Biochemist: The target is an IS200/IS605 family transposase from Bacteroidota, possibly just one domain.

Target sequence: MANPYKKVYLHIVFAVKHRQALLGKDWRDKVFAYIAGILNKRGHYSLAVNGYNDHVHIFFDYSCKELISDLVREIKKASNQYIVENIFTKNKFEWHNGYAVFSVGYRDKEIF

Starting minibinder: SEEERIERLKREIRRKGKGKSTEQEERLAVKLVEKGMNVRVSPNGEIAILFDEEEMSEEEMDRQIREFLEIMKEILQ

Computed backbone of the complex, before any changes:
């Protein structure tokens, strides 16, 4: 059970669904920045968001105030809408239905 | 058994899919279980893989991430 005085760092990974609608080099950093904004707005603290053309890595200080599944759902929904609204790609963009979560406990937050 | 675990995951995936096609999620779950990953089905019907890094080296974490991503790309096409 989490100690309320403890930092919880998470690393979330998920992937693009379609090979024809990858993250373009000229706009993927905007998507990563947008995801960082979602985390911060929801009361977490974004540490780094990066990736490549077919996946994203999300590193953040998790506030423990909402389910990770709800957070991931919102990140995928809002970032997908952001991509569509800005017409970054002409093909249908979707995130894959699935994600991996790695947790780093309190054991060494200074290596961060 | 692994077969029993897979069957339980498939039932949960179908139930949380709420009548939508879940074929991709089922295939993903099977591949991930076969690779020994800790597969869960979220309340939203997503496939979630949980890793506790307190007992995992950075090298092992990188390996697991690469394998996860390869499976994700393989299933989609």
């Amino acid at each position: 059970m989490a100690n309320p005085y403890k930092k919880v760092y998470l690393h979330i990974v998920f992937a693009v669904k379609h090979r024809q609608a990858l993250l373009g080099k000229d706009w993927r950093d905007k998507v990563f920045a947008y995801i960082a904004g979602i985390l911060n707005k929801r009361g977490h603290y974004s540490l780094a968001v990066n990736g490549y053309n077919d996946h994203v890595h999300i590193f953040f200080d998790y506030s423990c105030k909402e389910l990770i599944s709800d957070l991931v759902r919102e990140i995928k929904k809002a970032s997908n809408q952001y991509i569509v609204e800005n017409i970054f790609t002409k093909n249908k963009f979707e995130w894959h239905n699935g994600y991996a979560v790695f947790s780093v406990g309190y054991r060494d937050k200074e290596i961060f | 058994s692994e077969e029993e675990r897979i069957e339980r995951l498939k039932r949960e995936i179908r139930r949380k899919g709420k009548g939508k096609s879940t074929e991709q999620e089922e295939r993903l779950a099977v591949k991930l279980v076969e690779k020994g990953m800790n597969v869960r089905v979220s309340p939203n019907g997503e496939i979630a893989i949980l890793f506790d890094e307190e007992e995992m080296s950075e090298e092992e974490m990188d390996r697991q991430i690469r394998e996860f991503l390869e499976i994700m790309k393989e299933i989609l096409q």

Structural biologist: Every structure and outcome here is predicted, and none is measured.

Biochemist: Is the first trial's E46D, E53Q, E54I variant a weaker or stronger partner?

Structural biologist: Weaker, it is predicted. On the binder's second strand, Glu46 forms a salt bridge with target Lys76 and hydrogen-bonds to target Gly98's backbone; the shorter aspartate does neither. In the following loop, Gln53 loses a backbone bond to target Ser103, and Ile54 only grazes the target. No single swap can be blamed.

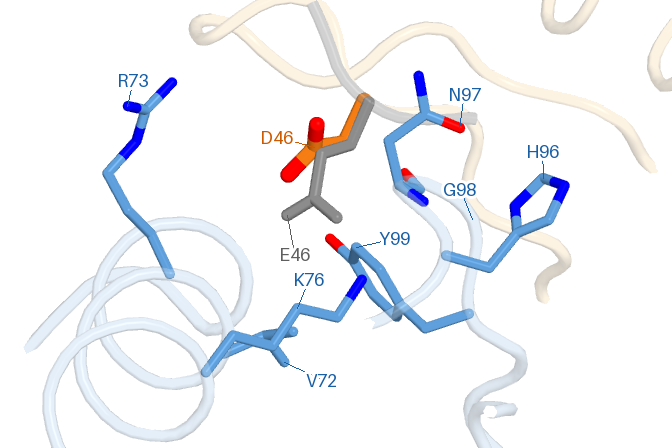
E46D near target Lys76, Gly98 and Tyr99, with the old side chain gray, the new orange and target residues blue. Dashes in these pictures mark polar contacts in a single prediction; some don't hold up in repeat predictions, and the text doesn't count them.

Biochemist: Is L69F favourable or unfavourable for binding?

Structural biologist: Strongly unfavourable in the prediction. Leu69, on the binder's third helix, rests against target Val13 and His55. The ring may be too bulky there, but the variant cannot be placed reliably, so that is a guess.

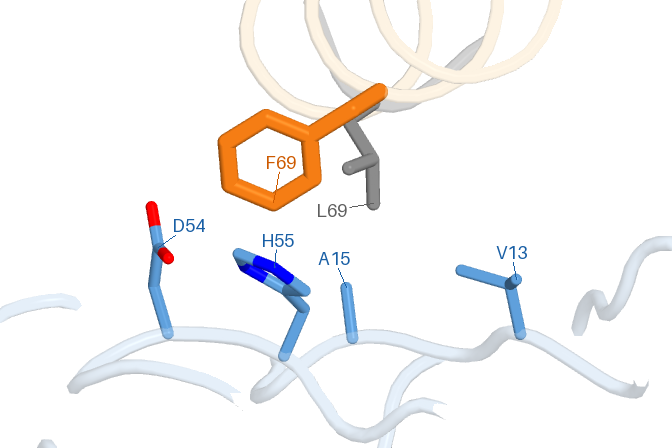
L69F beside target Val13 and His55.

Biochemist: Does E53G with F68Y and L69N outperform the running best?

Structural biologist: No, they are expected to perform alike. The binder's Gly53 keeps the backbone bond to target Ser103, its Tyr68 adds a hydrogen bond to target Tyr99's backbone, and its Asn69 gives up target Val13. Gains and losses may cancel.

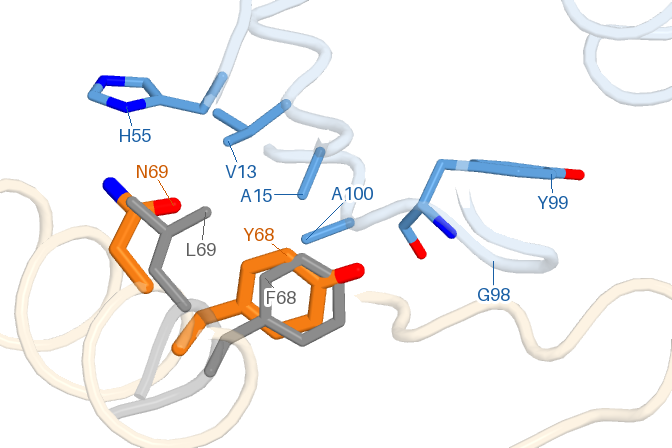
F68Y and L69N near target Val13, His55 and Tyr99.

Biochemist: Does Q24F make a weaker or stronger partner?

Structural biologist: Neither, by prediction. Gln24, on the binder's second helix, only brushes target Lys17. Phenylalanine reaches target His96, but binder Met72 loses touch with target Gly98.

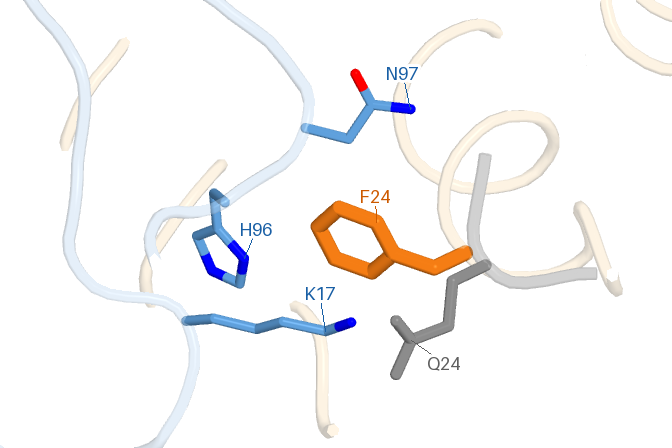
Q24F near target Lys17 and His96.

Biochemist: How does E53W affect binding?

Structural biologist: Unfavourably, in the model. Tryptophan still lies along target Phe102, Ser103 and Val104, but the backbone bond to Ser103 goes, as do some contacts elsewhere. Since glycine appears tolerated, its bulk may disturb the fit.

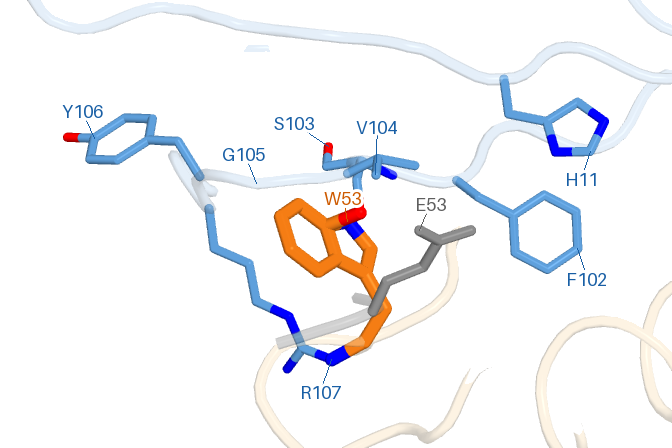
E53W beside target Phe102, Ser103 and Val104.

Biochemist: Does A48E beat the running best?

Structural biologist: Yes, it is predicted to. Ala48, on the binder's second strand, simply touches target Tyr99. Glutamate keeps that contact and adds a hydrogen bond, plausibly because it can reach the tyrosine's hydroxyl. Binder Asn44 and Ile47 also gain bonds to target Asp70 and Asn97, respectively. A48E is carried forward.

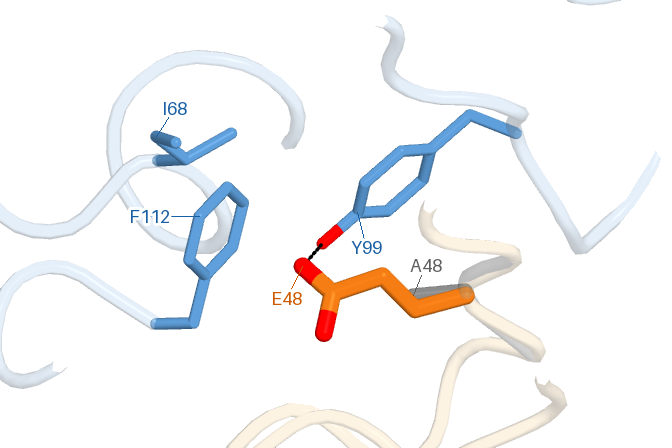
A48E beside target Tyr99.

Biochemist: Is the I49V variant weaker or stronger?

Structural biologist: Stronger, the prediction says, so the swap joins the running best. Either residue pairs its backbone with target Tyr99 and Val101 and leans on target Ala100. Valine suits strands, but the unchanged contacts don't explain the gain.

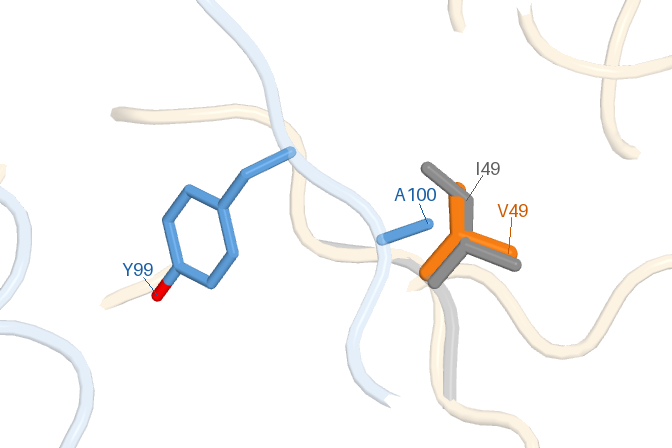
I49V beside target Tyr99 and Ala100.

Biochemist: Are E48A, V49I and L76Y together favourable or unfavourable?

Structural biologist: Very unfavourable, as computed. Both accepted swaps are undone, and the side-chain bond to target Tyr99 disappears. Near the end of the binder's third helix, Tyr76 touches target His96 where leucine touched target Lys17. The reversals probably account for some of the loss, leaving tyrosine's share unknown.

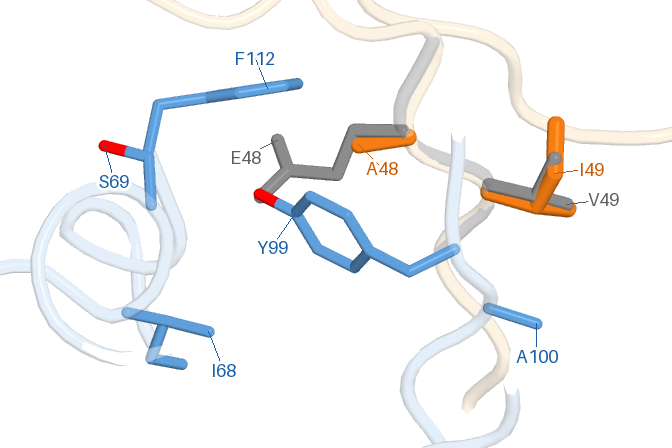
V49I and E48A near target Tyr99, Ala100 and Phe112.

Biochemist: Does R40D with G45T and E46W outperform the running best?

Structural biologist: No, it is predicted to fall far short. Binder Trp46 cannot form the salt bridge with target Lys76, and binder Thr45 meets target Tyr99 but loses glycine's backbone bond to target Asn97. Position 40, on the binder's first strand, hardly engages either way. The lost polar contacts may matter, though the swaps aren't separated.

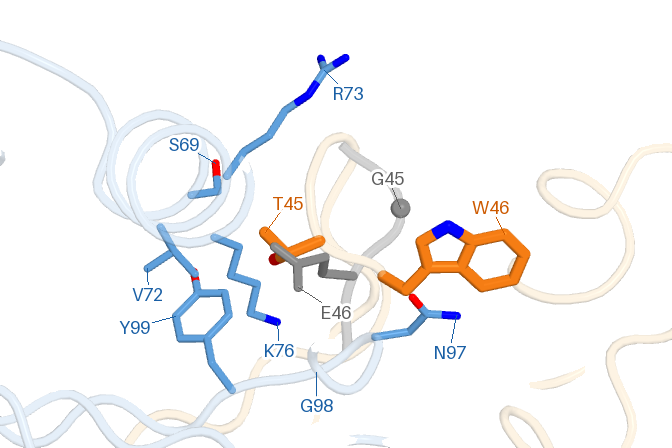
E46W and G45T near target Lys76, Asn97 and Tyr99.

Biochemist: Do S42T, F68Y and L76W give a weaker or stronger partner?

Structural biologist: A stronger one, by prediction, and all are kept. On the binder's first strand, Thr42 settles against target Ser69 and Tyr99, which serine only skimmed. Binder Tyr68 bonds to target Tyr99's backbone but leaves target Val13. Where leucine touched only target Lys17, binder Trp76 spreads across target Val16, Lys17, Asp54 and His96, hydrogen-bonding to the backbone of Val16 and Lys17. A broad ring with a hydrogen-bond donor seems suited to these loops, but credit belongs to the set.

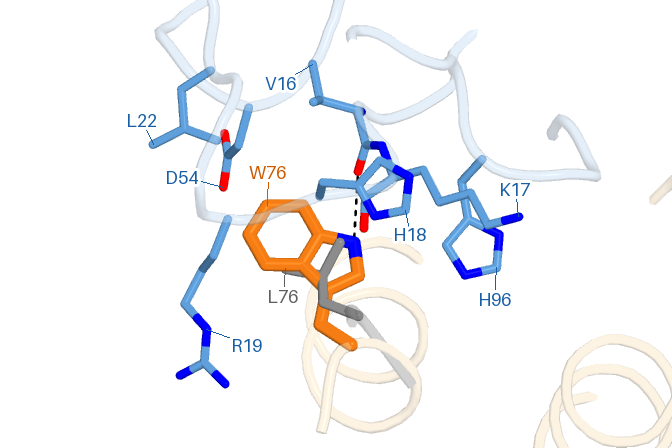
L76W among target Val16, Lys17, Asp54 and His96.

Biochemist: Is M61G favourable for binding?

Structural biologist: It is computed to be unfavourable. Met61, on the binder's third helix, covers target Phe102. Glycine scarcely reaches it, and binder Met56 loses that ring too. Stripping a hydrophobic patch is the likely cost, and glycine may also loosen the helix.

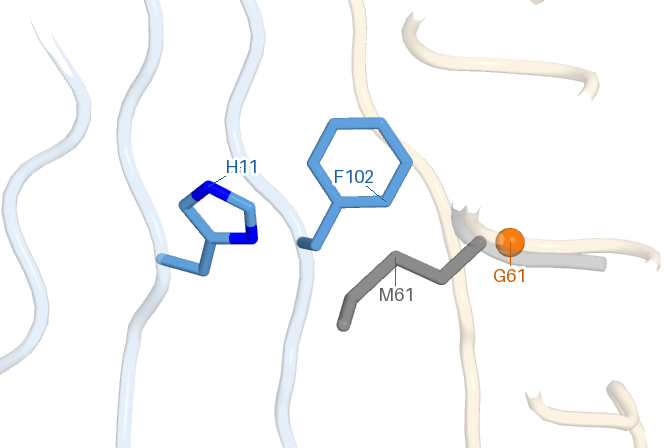
M61G beside target Phe102.

Biochemist: Does E25Q outdo the running best?

Structural biologist: No, predicted binding is similar. From the binder's second helix, either side chain rests on target Asn97, so the charge seems dispensable.

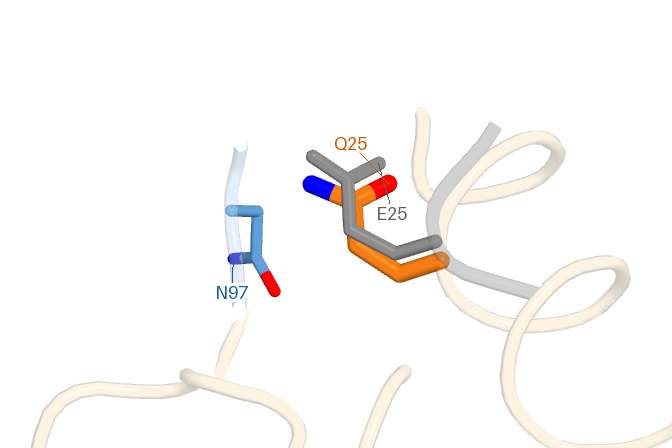
E25Q beside target Asn97.

Biochemist: Is the I47H variant a weaker or stronger partner?

Structural biologist: Weaker, as modelled. Binder Ile47 bonds through its backbone to target Asn97 and Tyr99. Histidine keeps the Tyr99 pairing, bonds to Asn97's backbone and adds contact with target Gly98, so the contacts don't explain the drop. Isoleucine may support the binder's own strand better.

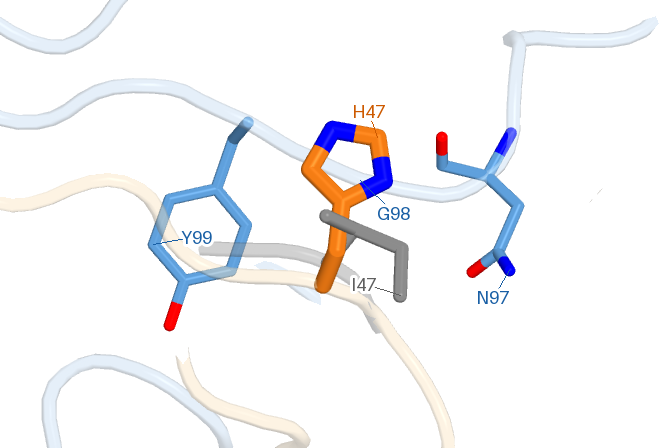
I47H near target Asn97, Gly98 and Tyr99.

Biochemist: Is E46D alone favourable or unfavourable?

Structural biologist: The prediction is unfavourable. This time aspartate keeps the salt bridge with target Lys76, but again misses target Gly98's backbone, and neighbouring bonds to target Asn97 rearrange. Charge alone seems insufficient without glutamate's reach.

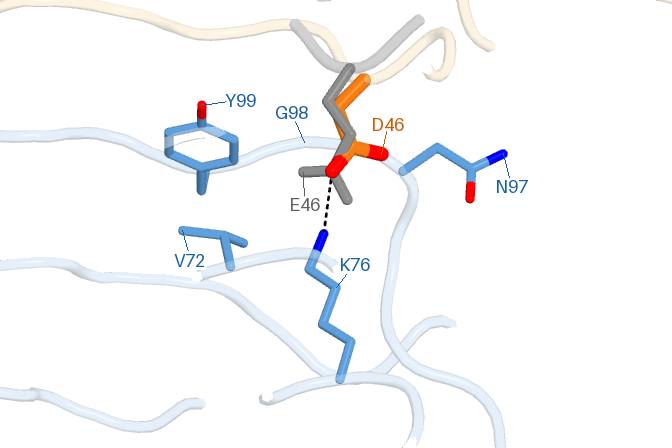
E46D near target Lys76, Asn97 and Gly98.

Biochemist: Does I65Y with L69T and Q77Y outperform the running best?

Structural biologist: No, it is expected to bind much more weakly. Binder Tyr65 keeps isoleucine's contacts and adds a hydrogen bond to target His57, while the terminal Tyr77 gains one to target Val16's backbone. But binder Thr69 lets go of target Val13 and His55, and binder Met56 and Gln64 leave target Phe102. The new bonds apparently cannot offset the lost packing, whichever swap causes it.

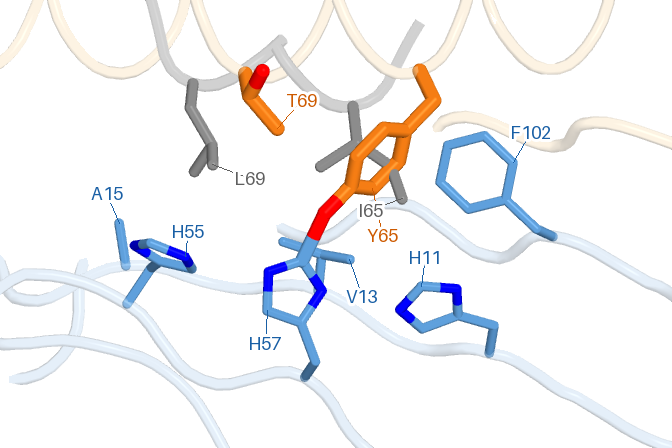
I65Y and L69T near target Val13, His55 and His57.

Biochemist: Does M72L weaken or strengthen the partnership?

Structural biologist: Neither, in the model. On the binder's third helix, leucine meets target His96 as methionine does, so either hydrophobic side chain seems adequate.

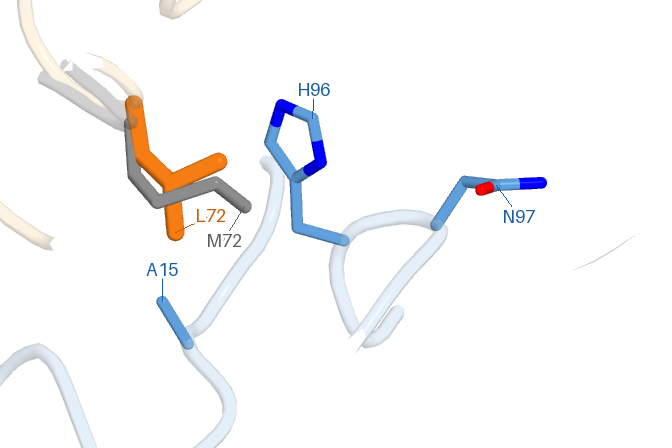
M72L beside target His96.

Biochemist: Are L28S, F51M and M72K together favourable or unfavourable?

Structural biologist: Unfavourable, it is predicted. At the end of the binder's second strand, replacing Phe51 with methionine loses contact with target Ala100 and the backbone bond to target Ser103. Binder Lys72 adds hydrogen bonds to target His96 and Asn97, while position 28, on the binder's second helix, loses a marginal contact. Frayed strand pairing is plausible, but no swap is isolated.

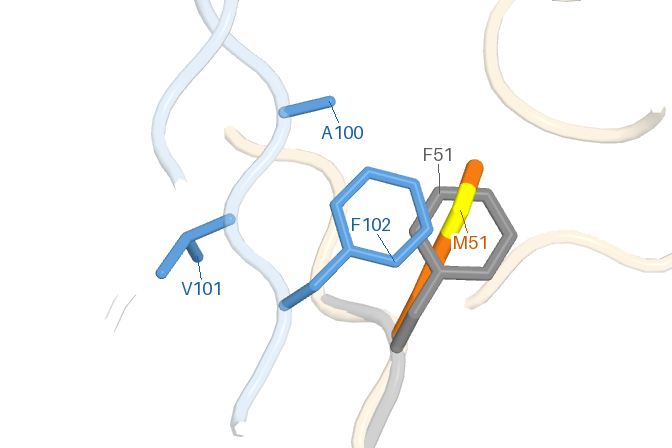
F51M beside target Ala100, Val101 and Phe102.

Biochemist: Which design is best overall?

Structural biologist: The one carrying S42T, A48E, I49V, F68Y and L76W. It is predicted to bind far better than the start, with a confidently modelled interface.

Final sequence: SEEERIERLKREIRRKGKGKSTEQEERLAVKLVEKGMNVRVTPNGEIEVLFDEEEMSEEEMDRQIREYLEIMKEIWQ

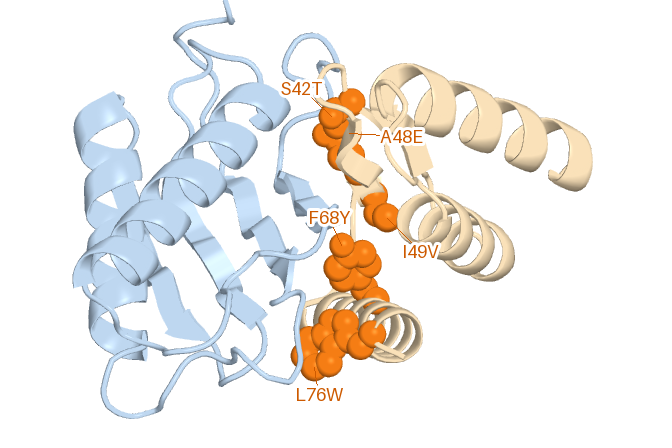
The whole final complex, with the target pale blue, the binder pale orange and side chains that differ from the start as orange spheres.

Biochemist: What does this target want from a binder?

Structural biologist: The predictions favour a strand that pairs with target Tyr99 through Ser103, carrying Ile47, Val49 and Phe51. They favour glutamate at binder position 46, reaching target Lys76 and Gly98, and at 48, bonding to target Tyr99.

Alongside it, they favour hydrophobic helix residues: binder Met61, Ile65 and Leu69 over target Phe102, Val13 and His55, and methionine or leucine at 72 against target His96. Binder Thr42, Tyr68 and Trp76 are favoured as a group, with the rings offering hydrogen bonds to the target's backbone.

They disfavour aspartate at binder position 46, histidine at 47, tryptophan at 53, glycine at 61 and, with an uncertain structure, phenylalanine at 69. Extra contacts alone do not reliably improve predicted binding.